The target was a DUF3072 domain-containing protein from Rhodobacterales.

Target sequence: MIEPTKSVLPETEARTPDDPDAPMNPKQAVLLRDLCDKTGAEFDASLTEAQADERIRALQDERDAR

Starting antibody Fv, with VH and VL each numbered sequentially: VH: EVQLVQSGAEVKKPGESLKISCKGSGYTGTSFLDGWVRQMPGKGLEWMGLIYPPEMETEYSPSFQGQVTISADKSITTAYLQWSSLKASDTAMYYCARLRLGNGLYIESWGQGTLVTVSS VL: DIVMTQTPLSSPVTLGQPASISCRSSQSLLDSYGDTSMSWLQQRPGQPPRLLIYEISKRFSGVPDRFSGSGAGTDFTLKISRVEAEDVGVYYCMQADHSPVTFGGGTKVEIK

Co-folded model of the target and the binder:
Amino acid sequence: MIEPTKSVLPETEARTPDDPDAPMNPKQAVLLRDLCDKTGAEFDASLTEAQADERIRALQDERDAR
Amino acid sequence: EVQLVQSGAEVKKPGESLKISCKGSGYTGTSFLDGWVRQMPGKGLEWMGLIYPPEMETEYSPSFQGQVTISADKSITTAYLQWSSLKASDTAMYYCARLRLGNGLYIESWGQGTLVTVSS
Amino acid sequence: DIVMTQTPLSSPVTLGQPASISCRSSQSLLDSYGDTSMSWLQQRPGQPPRLLIYEISKRFSGVPDRFSGSGAGTDFTLKISRVEAEDVGVYYCMQADHSPVTFGGGTKVEIK
């Protein structure tokens, strides 16, 4: 069995997800779909909440760098 | 103006199948989610689930997973809710809801409701 | 699932007097972007629900300014500054920050 790491990480000012492996939530899905449409990226419905946050931030940065 | 028009009231017997619909009108073409809400007689609102129309991906509230099927036909802007085998406890008002994203998600529009009555 | 706890269950009010409805979530509704998907809905007798307030405090189009929302994190409030006869109905809070979407149990506002 793989055991979780013992590390404790700092909190952010924003909400920390209860379960970062939880499926992408409704806001993330709509936001990601809109960003994918605008940037030409592929939409991945299988992302977790944590993965969706990373993807959304990356696409926002890409959009804003233009 | 966005309008959601649901199919008419249904009177069914236990064990029968049913598919009800929610057709959008006044659609503006932006990304959205379609959801379904149950309201049992004299009770509050219960979220059943939603669909992401571009990918037809669905999410269900745990108590409805495996109990109903949510689907959509994007070409006619219609969402569906269906049962393979109705129970008397499915007697309720069913609303469709359209979610939009501002900075957060909110339900912009509600359908008028579809009353489903299941009795022997 | 996120539990949304509303108080009071029933709010009889005199016409022209204020009403205040509280909603408490079992977890913070502040998302990773600093936003909150918390709404207030009104359901008049025999009608579908309608949106009053979204994103904690923003009034939806056509909603009178006697309705206001406030709060943060886990504690949210809907206020009606002067209750009118047309405000009779059941009010629900709703969160869409966590899957699945969940509603409060409702608060019945009625004229006494």
């Amino acid at each position: 069995m793989i055991e979780p790491t013992k590390s404790v990480l700092p909190e952010t000012e924003a909400r920390t997800p209860d379960d970062p492996d939880a499926p992408m939530n409704p806001k993330q899905a709509v936001l990601l779909r809109d960003l994918c449409d605008k940037t030409g990226a592929e939409f991945d419905a299988s992302l977790t909440e944590a993965q969706a946050d990373e993807r959304i931030r990356a696409l926002q940065d890409e959009r804003d760098a233009r | 103006e966005v309008q959601l028009v649901q199919s008419g009231a249904e009177v069914k017997k236990p064990g029968e199948s049913l598919k009800i619909s929610c057709k959008g009108s006044g659609y503006t073409g932006t990304s959205f989610l379609d959801g379904w809400v149950r309201q049992m007689p004299g009770k509050g609102l219960e979220w059943m689930g939603l669909i992401y129309p571009p990918e037809m991906e669905t999410e269900y509230s745990p108590s409805f997973q495996g109990q109903v099927t949510i689907s959509a036909d994007k070409s006619i802007t219609t969402a569906y809710l269906q049962w393979s085998s109705l129970k008397a406890s499915d007697t309720a008002m069913y609303y469709c809801a359209r979610l939009r994203l501002g900075n957060g998600l909110y339900i912009e529009s509600w359908g008028q409701g579809t009353l489903v009555t299941v009795s022997s | 699932d996120i539990v949304m706890t509303q108080t009071p269950l029933s709010s009889p009010v005199t016409l022209g007097q204020p009403a205040s409805i509280s909603c408490r979530s079992s977890q913070s509704l502040l998302d990773s972007y600093g936003d909150t998907s918390m709404s207030w809905l009104q359901q008049r007798p025999g009608q579908p629900p309608r949106l009053l307030i979204y994103e904690i405090s923003k009034r939806f189009s056509g909603v009178p300014d006697r309705f206001s929302g406030s709060g943060a994190g886990t504690d949210f409030t809907l206020k009606i500054s002067r209750v009118e006869a047309e405000d009779v109905g059941v009010y629900y809070c709703m969160q869409a920050d966590h899957s699945p979407v969940t509603f409060g149990g409702g608060t019945k506002v009625e004229i006494k």

All structures and binding outcomes here were computed predictions, not measurements.

The first trial made the edit VL Y33F, removing the hydroxyl from a tyrosine that hydrogen-bonded to target D53. With this variant, binding was expected to stay level with the starting design. The phenylalanine lay against target L31, I56 and R57, so ring packing may have made up for the lost bond. The edit was not kept.

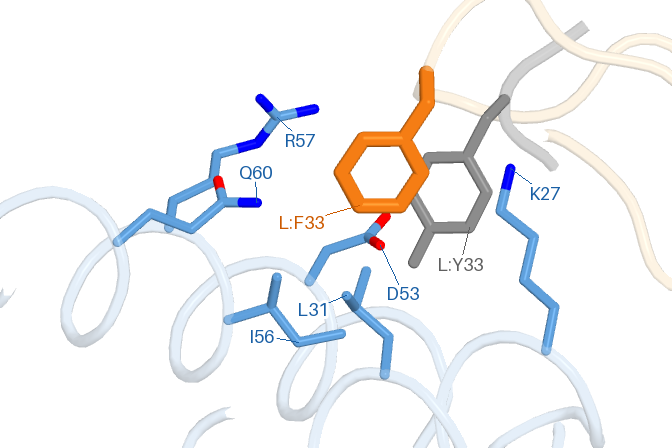
VL Y33F, with the old side chain gray, the new one orange, and target residues including L31, D53, I56 and R57 blue. In every panel, a dashed line is a polar contact in that particular model; the discussion ignores those that don't recur across predictions.

VH S31V replaced a CDR-H1 serine that only grazed target V30 and D34. The modelled binder held the target about as firmly as before. The valine found no lasting contact, which suggested a peripheral position, and the serine stayed.

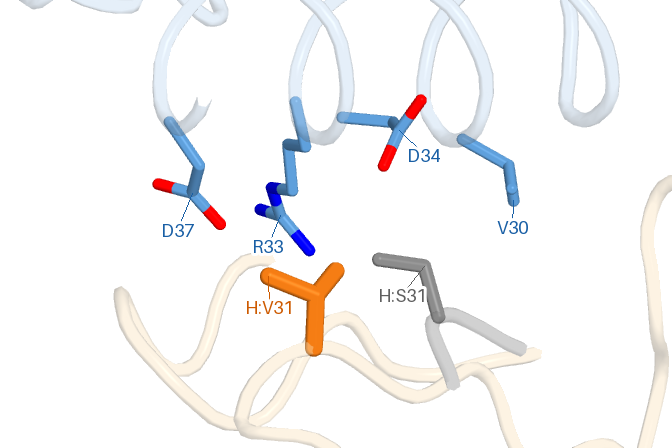
VH S31V beside target V30, R33, D34 and D37.

VL D31E lengthened an aspartate that formed a salt bridge with target K27. Predicted affinity was lower, and the edit was dropped. The variant could not be placed reliably on the target. Since the charge was unchanged, the reach and geometry of the carboxylate probably mattered.

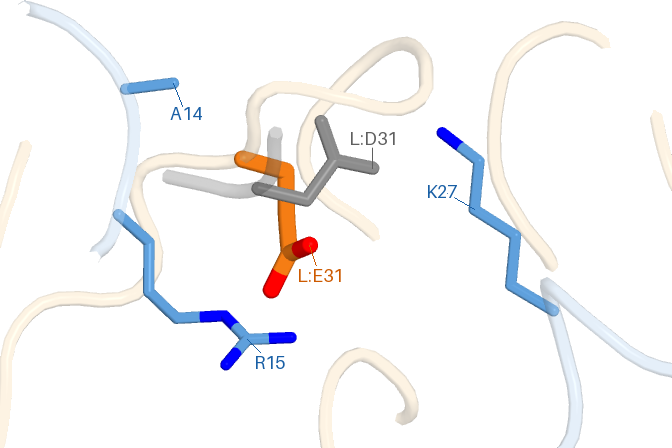
VL D31E, overlaid on the earlier pose, with target A14, R15 and K27.

VL S99I changed a CDR-L3 serine that brushed target M24, N25 and P26. The edit was expected to leave binding much as it was. The isoleucine rested on target P26, and VL Y33 gained contact with target K27, but this extra packing apparently added little. The starting design remained the best design so far.

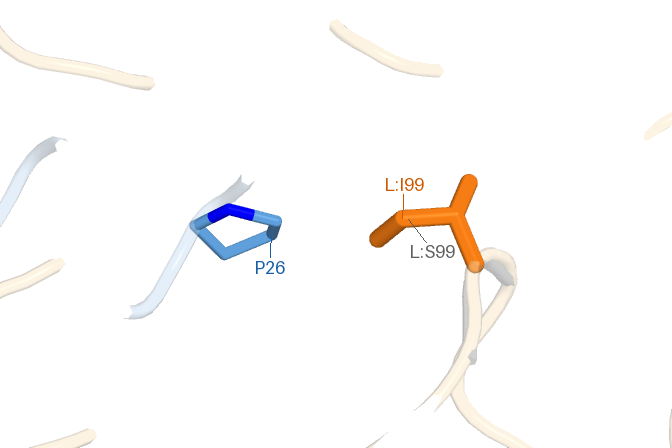
VL S99I beside target P26, with the old binder overlaid on the new pose.

The next trial paired VH G104Y with VL H98D. The glycine had lain at the edge of target K27, and the histidine against target R15. With both edits, binding was expected to decrease, and neither was kept. No dependable pose emerged. Crowding in CDR-H3 or loss of the histidine's packing could have been responsible, but the two were not separated.

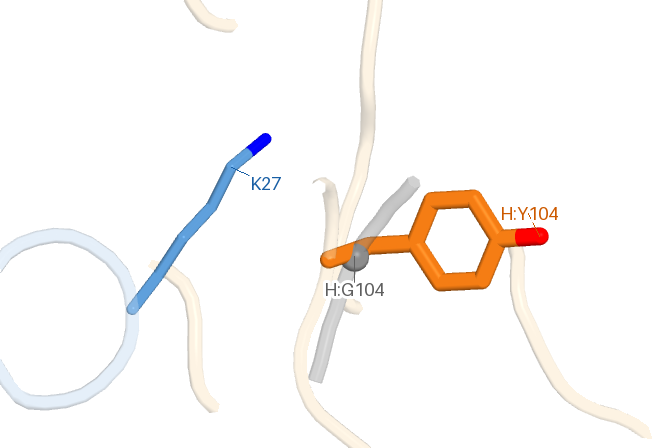
VH G104Y, overlaid on the earlier pose, with target K27.

VH L105G removed a CDR-H3 side chain that covered target P26 and K27. The binder was predicted to hold the target less firmly, so the leucine stayed. The bound arrangement was uncertain, but glycine plausibly both gave up nonpolar contact and loosened the loop.

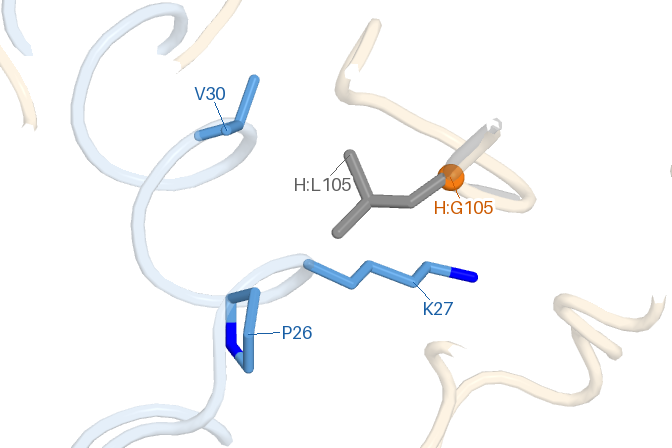
VH L105G, overlaid on the earlier pose, with target P26, K27 and V30.

VL Y33D put an acid in place of the tyrosine that hydrogen-bonded to target D53. Computed affinity was lower, and the edit was set aside. There was no reliable pose to inspect. Unlike phenylalanine, however, aspartate offered no ring for packing, and it would probably have been repelled by target D53.

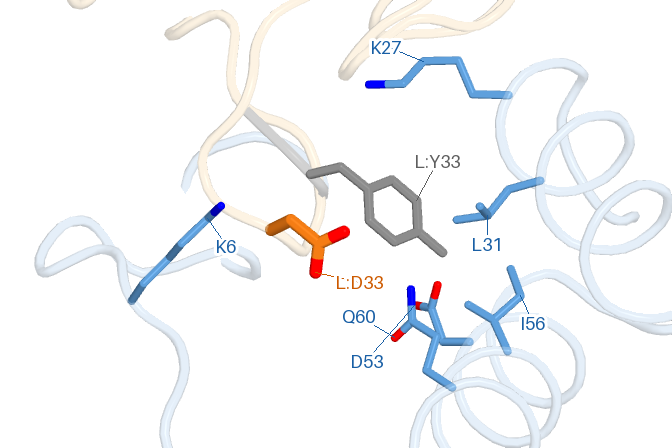
VL Y33D among target K27, L31, D53, I56 and Q60.

VH E57Y replaced a CDR-H2 glutamate that leaned on target A45. The edit was expected to improve binding, and it gave the best design so far. The tyrosine hydrogen-bonded to the backbone of target M24 and packed against P26. As the pose shifted, VH Y52 reached target V30, VH E59 met target P26, and VL Y33 met target K27. The gain probably reflected both the backbone bond and this broader packing.

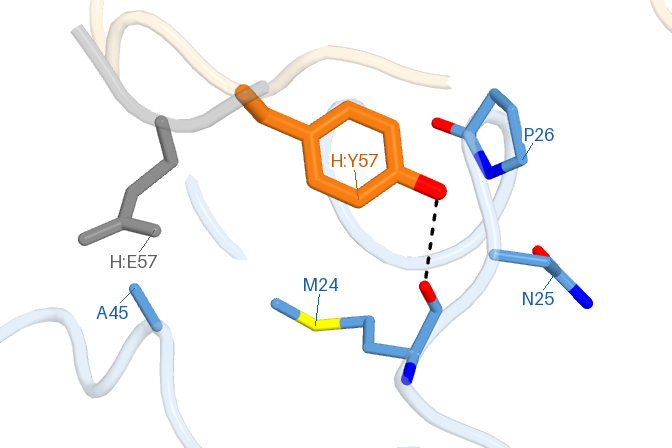
VH E57Y with target M24, N25, P26 and A45.

On that background, VH L101Y was combined with VL Y33I. The leucine had touched target K27, V30 and L31, while the tyrosine had packed against target V8, K27, L31 and I56 and bonded to D53. With this pair, binding was expected to decrease, though with some doubt, and the edits were not kept. In a shifted pose, VH Y101 lay against target L31 and D34, and VL I33 touched only target Q60. VH T30 gained a hydrogen bond to target R33, but VH E55 lost its salt bridge there. The losses may have outweighed the gains, although neither edit could be blamed alone.

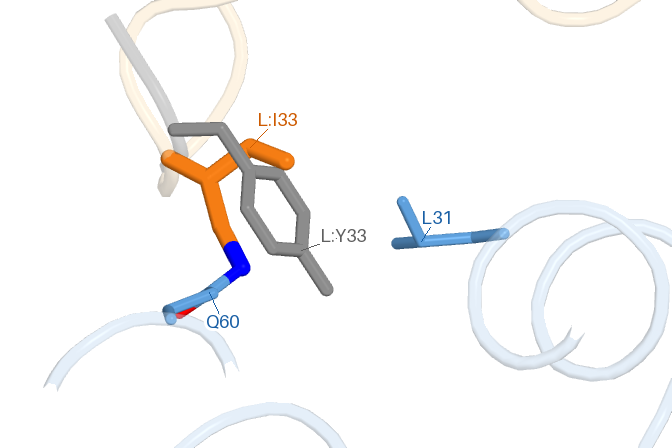
VL Y33I with target L31 and Q60, the old binder overlaid on the new pose.

VL S32K changed a serine that hydrogen-bonded to target D53 and, backbone to backbone, to target L9. The modelled binder held the target more firmly, and the edit was carried forward. The lysine formed a salt bridge with target D53, a charge pairing that likely drove the gain. The pose also moved: VH Y52 gained a hydrogen bond to target R33, and VH Y57 traded its bond to target M24 for packing.

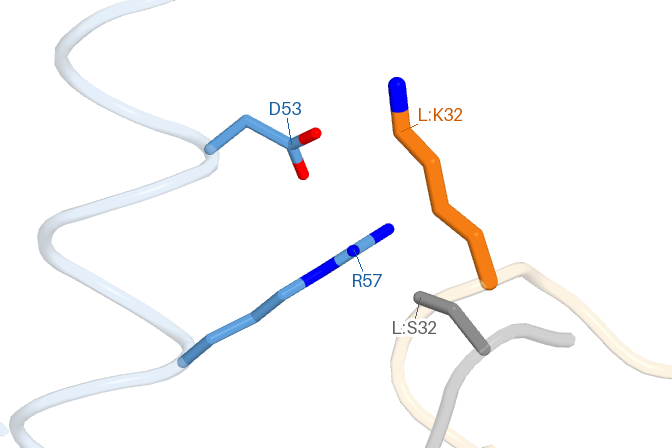
VL S32K with target D53 and R57, the old binder overlaid on the new pose.

VH Y52R and VH Y57F then altered two CDR-H2 tyrosines. The first had covered target P26, A29 and V30 and bonded to R33; the second had covered target M24, P26 and A29 and bonded to the backbone of A45. Predicted affinity fell below that of the best design so far, and both tyrosines stayed. In the altered pose, VH R52 sat near the similarly charged target R33, while VH F57 kept its packing but lacked the hydrogen bond. Repulsion was a plausible cause, though the missing hydroxyl could also have contributed.

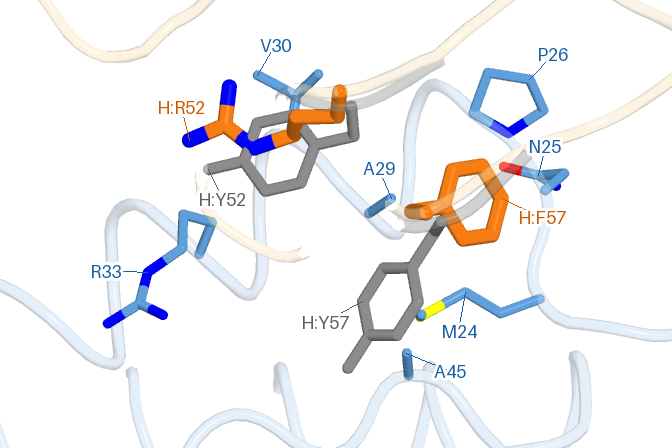
VH Y52R and Y57F with target M24, P26, A29, V30, R33 and A45, the old binder overlaid on the new pose.

VL D31Y exchanged the aspartate paired with target K27 for a large neutral ring. The edit was expected to weaken binding and was dropped. The binder shifted, the tyrosine settled against target F43, and hydrogen bonds from VH Y52 to target R33 and from the VL D97 backbone to target K27 disappeared. Together with the glutamate variant, this suggested that a short acid here helped to position the binder.

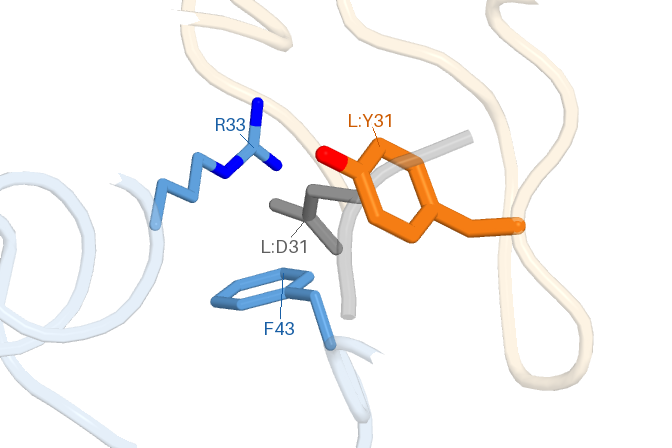
VL D31Y with target R33 and F43, the old binder overlaid on the new pose.

VL D97S replaced a CDR-L3 aspartate whose backbone hydrogen-bonded to target K27. With serine there, binding was expected to increase, and the variant became the best design so far. The same backbone bond persisted, so the contacts did not explain the improvement. They showed only that this bond needed no acidic side chain.

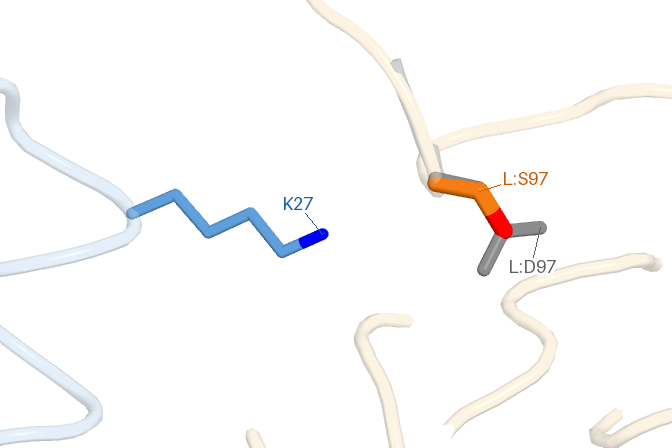
VL D97S beside target K27.

VL K32S put serine back in place of the lysine that lay against target D53 and formed a salt bridge with it. The binder was predicted to hold the target less firmly, so the lysine was retained. The pose shifted and the serine recovered its backbone bond with target L9, but the salt bridge was gone. Exchanges in both directions thus supported the value of a positive charge facing target D53.

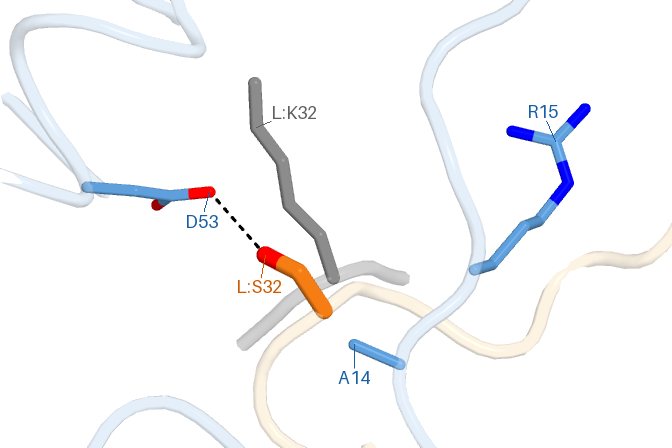
VL K32S with target A14, R15 and D53, the old binder overlaid on the new pose.

VL Y33H changed a tyrosine that by now packed against target L31, D53 and I56, hydrogen-bonded to Q28 and D53, and reached Q60 through its backbone. Computed affinity was far lower, and the edit was rejected. No trustworthy pose was found. The smaller, more polar histidine ring was probably a poor match for the nonpolar surface of target L31 and I56.

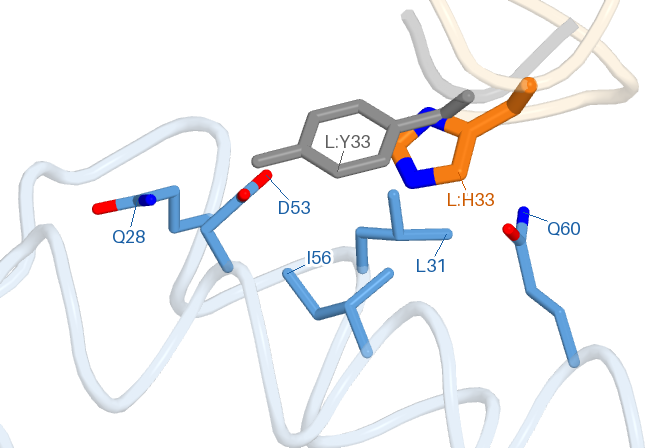
VL Y33H, overlaid on the earlier pose, with target Q28, L31, D53, I56 and Q60.

VL Y33L replaced the same tyrosine, while VH E55D shortened a glutamate that paired with target R33 and touched F43. Together they were expected to weaken binding greatly, and neither was kept. The new contacts could not be assigned. Leucine may have failed to replace the ring's flat surface, and aspartate may have fallen short of target R33, but their shares remained unknown.

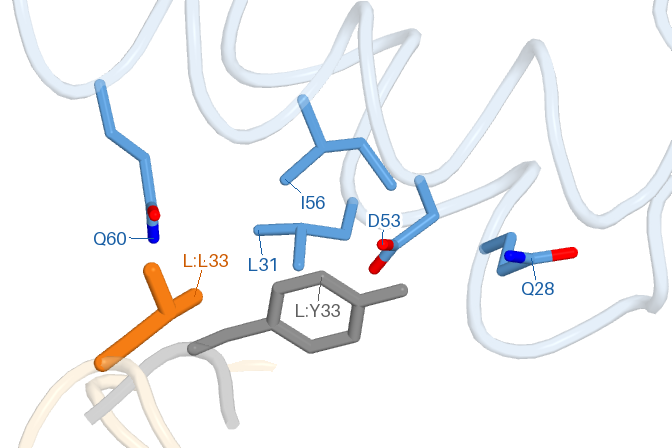
VL Y33L, overlaid on the earlier pose, with target Q28, L31, D53, I56 and Q60.

Another trial joined VH Y57K with VL D35M. The tyrosine had packed against target M24, P26 and A29 and bonded to the backbone of A45. The aspartate, paired with target K27 at the start, no longer had a steady partner. With these edits, binding was expected to increase, and both were carried forward. VH K57 lay along target M24 and hydrogen-bonded to its backbone, while VL M35 packed against target L31. Either the backbone bond or the exchange of an idle charge for nonpolar contact could have supplied the gain.

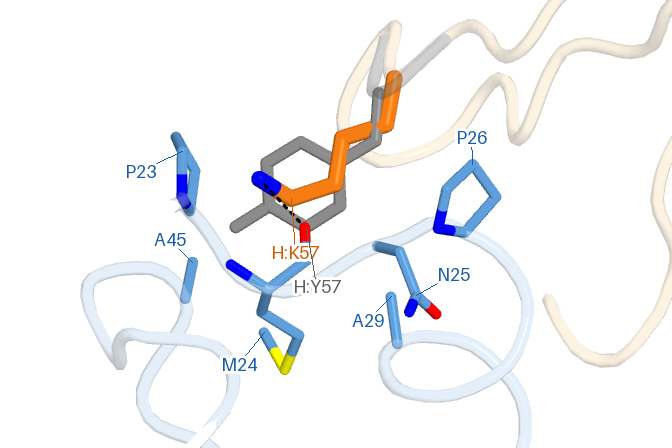
VH Y57K with target P23, M24, N25, P26, A29 and A45.

VL Y33F was tried again in this setting, where the tyrosine touched target K27, L31, D53 and I56 and bonded to Q28, D53 and, through its backbone, Q60. The modelled binder held the target about as firmly, and the tyrosine stayed. Phenylalanine kept the backbone bond and packed against target L31, D53, I56 and R57, while VL K32 came near the positive charge of target R57. Once more, the ring seemed to matter more than its hydroxyl.

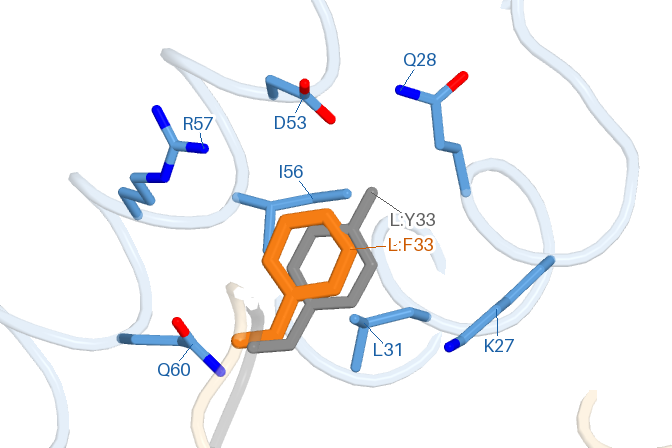
VL Y33F among target Q28, L31, D53, I56, R57 and Q60.

The best design overall differed from the start by VH E57K and VL S32K, D35M and D97S. It was predicted to bind far better than the start, with a confidently modelled interface.

Final sequence: VH: EVQLVQSGAEVKKPGESLKISCKGSGYTGTSFLDGWVRQMPGKGLEWMGLIYPPEMKTEYSPSFQGQVTISADKSITTAYLQWSSLKASDTAMYYCARLRLGNGLYIESWGQGTLVTVSS VL: DIVMTQTPLSSPVTLGQPASISCRSSQSLLDKYGMTSMSWLQQRPGQPPRLLIYEISKRFSGVPDRFSGSGAGTDFTLKISRVEAEDVGVYYCMQASHSPVTFGGGTKVEIK

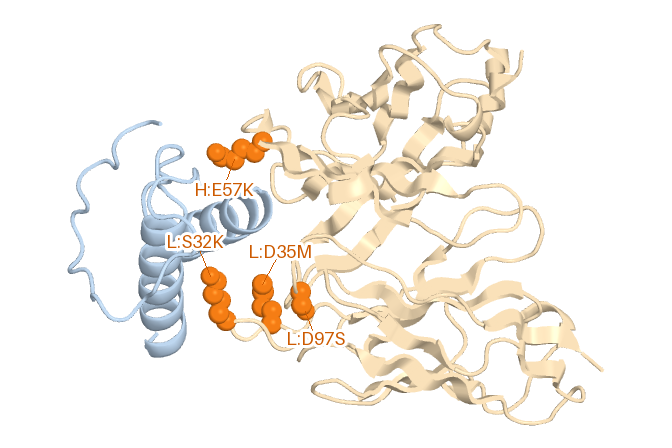
The whole final complex, with the target pale blue, the binder pale orange, and side chains that differ from the start as orange spheres.

The predictions favored a binder that gripped the target's helical surface with three adjacent CDR-L1 residues: aspartate at VL 31 for target K27, lysine at VL 32 for target D53, and tyrosine or phenylalanine at VL 33 over target L31 and I56. The heavy chain supplied much of the remaining cover. VH L33, L50 and Y52 gathered around target P26, VH L101 lay on target V30 and L31, VH L105 lay on target K27, and VH E55 paired with target R33. Of these, only VH L105 was edited alone.

At VH 57, the favored side chains could both pack and donate a hydrogen bond to the target backbone. Tyrosine was preferred to glutamate, and lysine was favored in company with a VL 35 methionine against target L31. Serine was preferred to aspartate at VL 97, where the contact ran through the backbone.

The predictions disfavored a longer acid or a bulky ring at VL 31, serine at VL 32, aspartate or histidine at VL 33, and glycine at VH 105. Paired edits also cast doubt on aliphatic residues at VL 33, and on a positive charge or a shortened acid facing target R33. Added nonpolar bulk at the margins, at VH 31 or VL 99, brought no predicted benefit.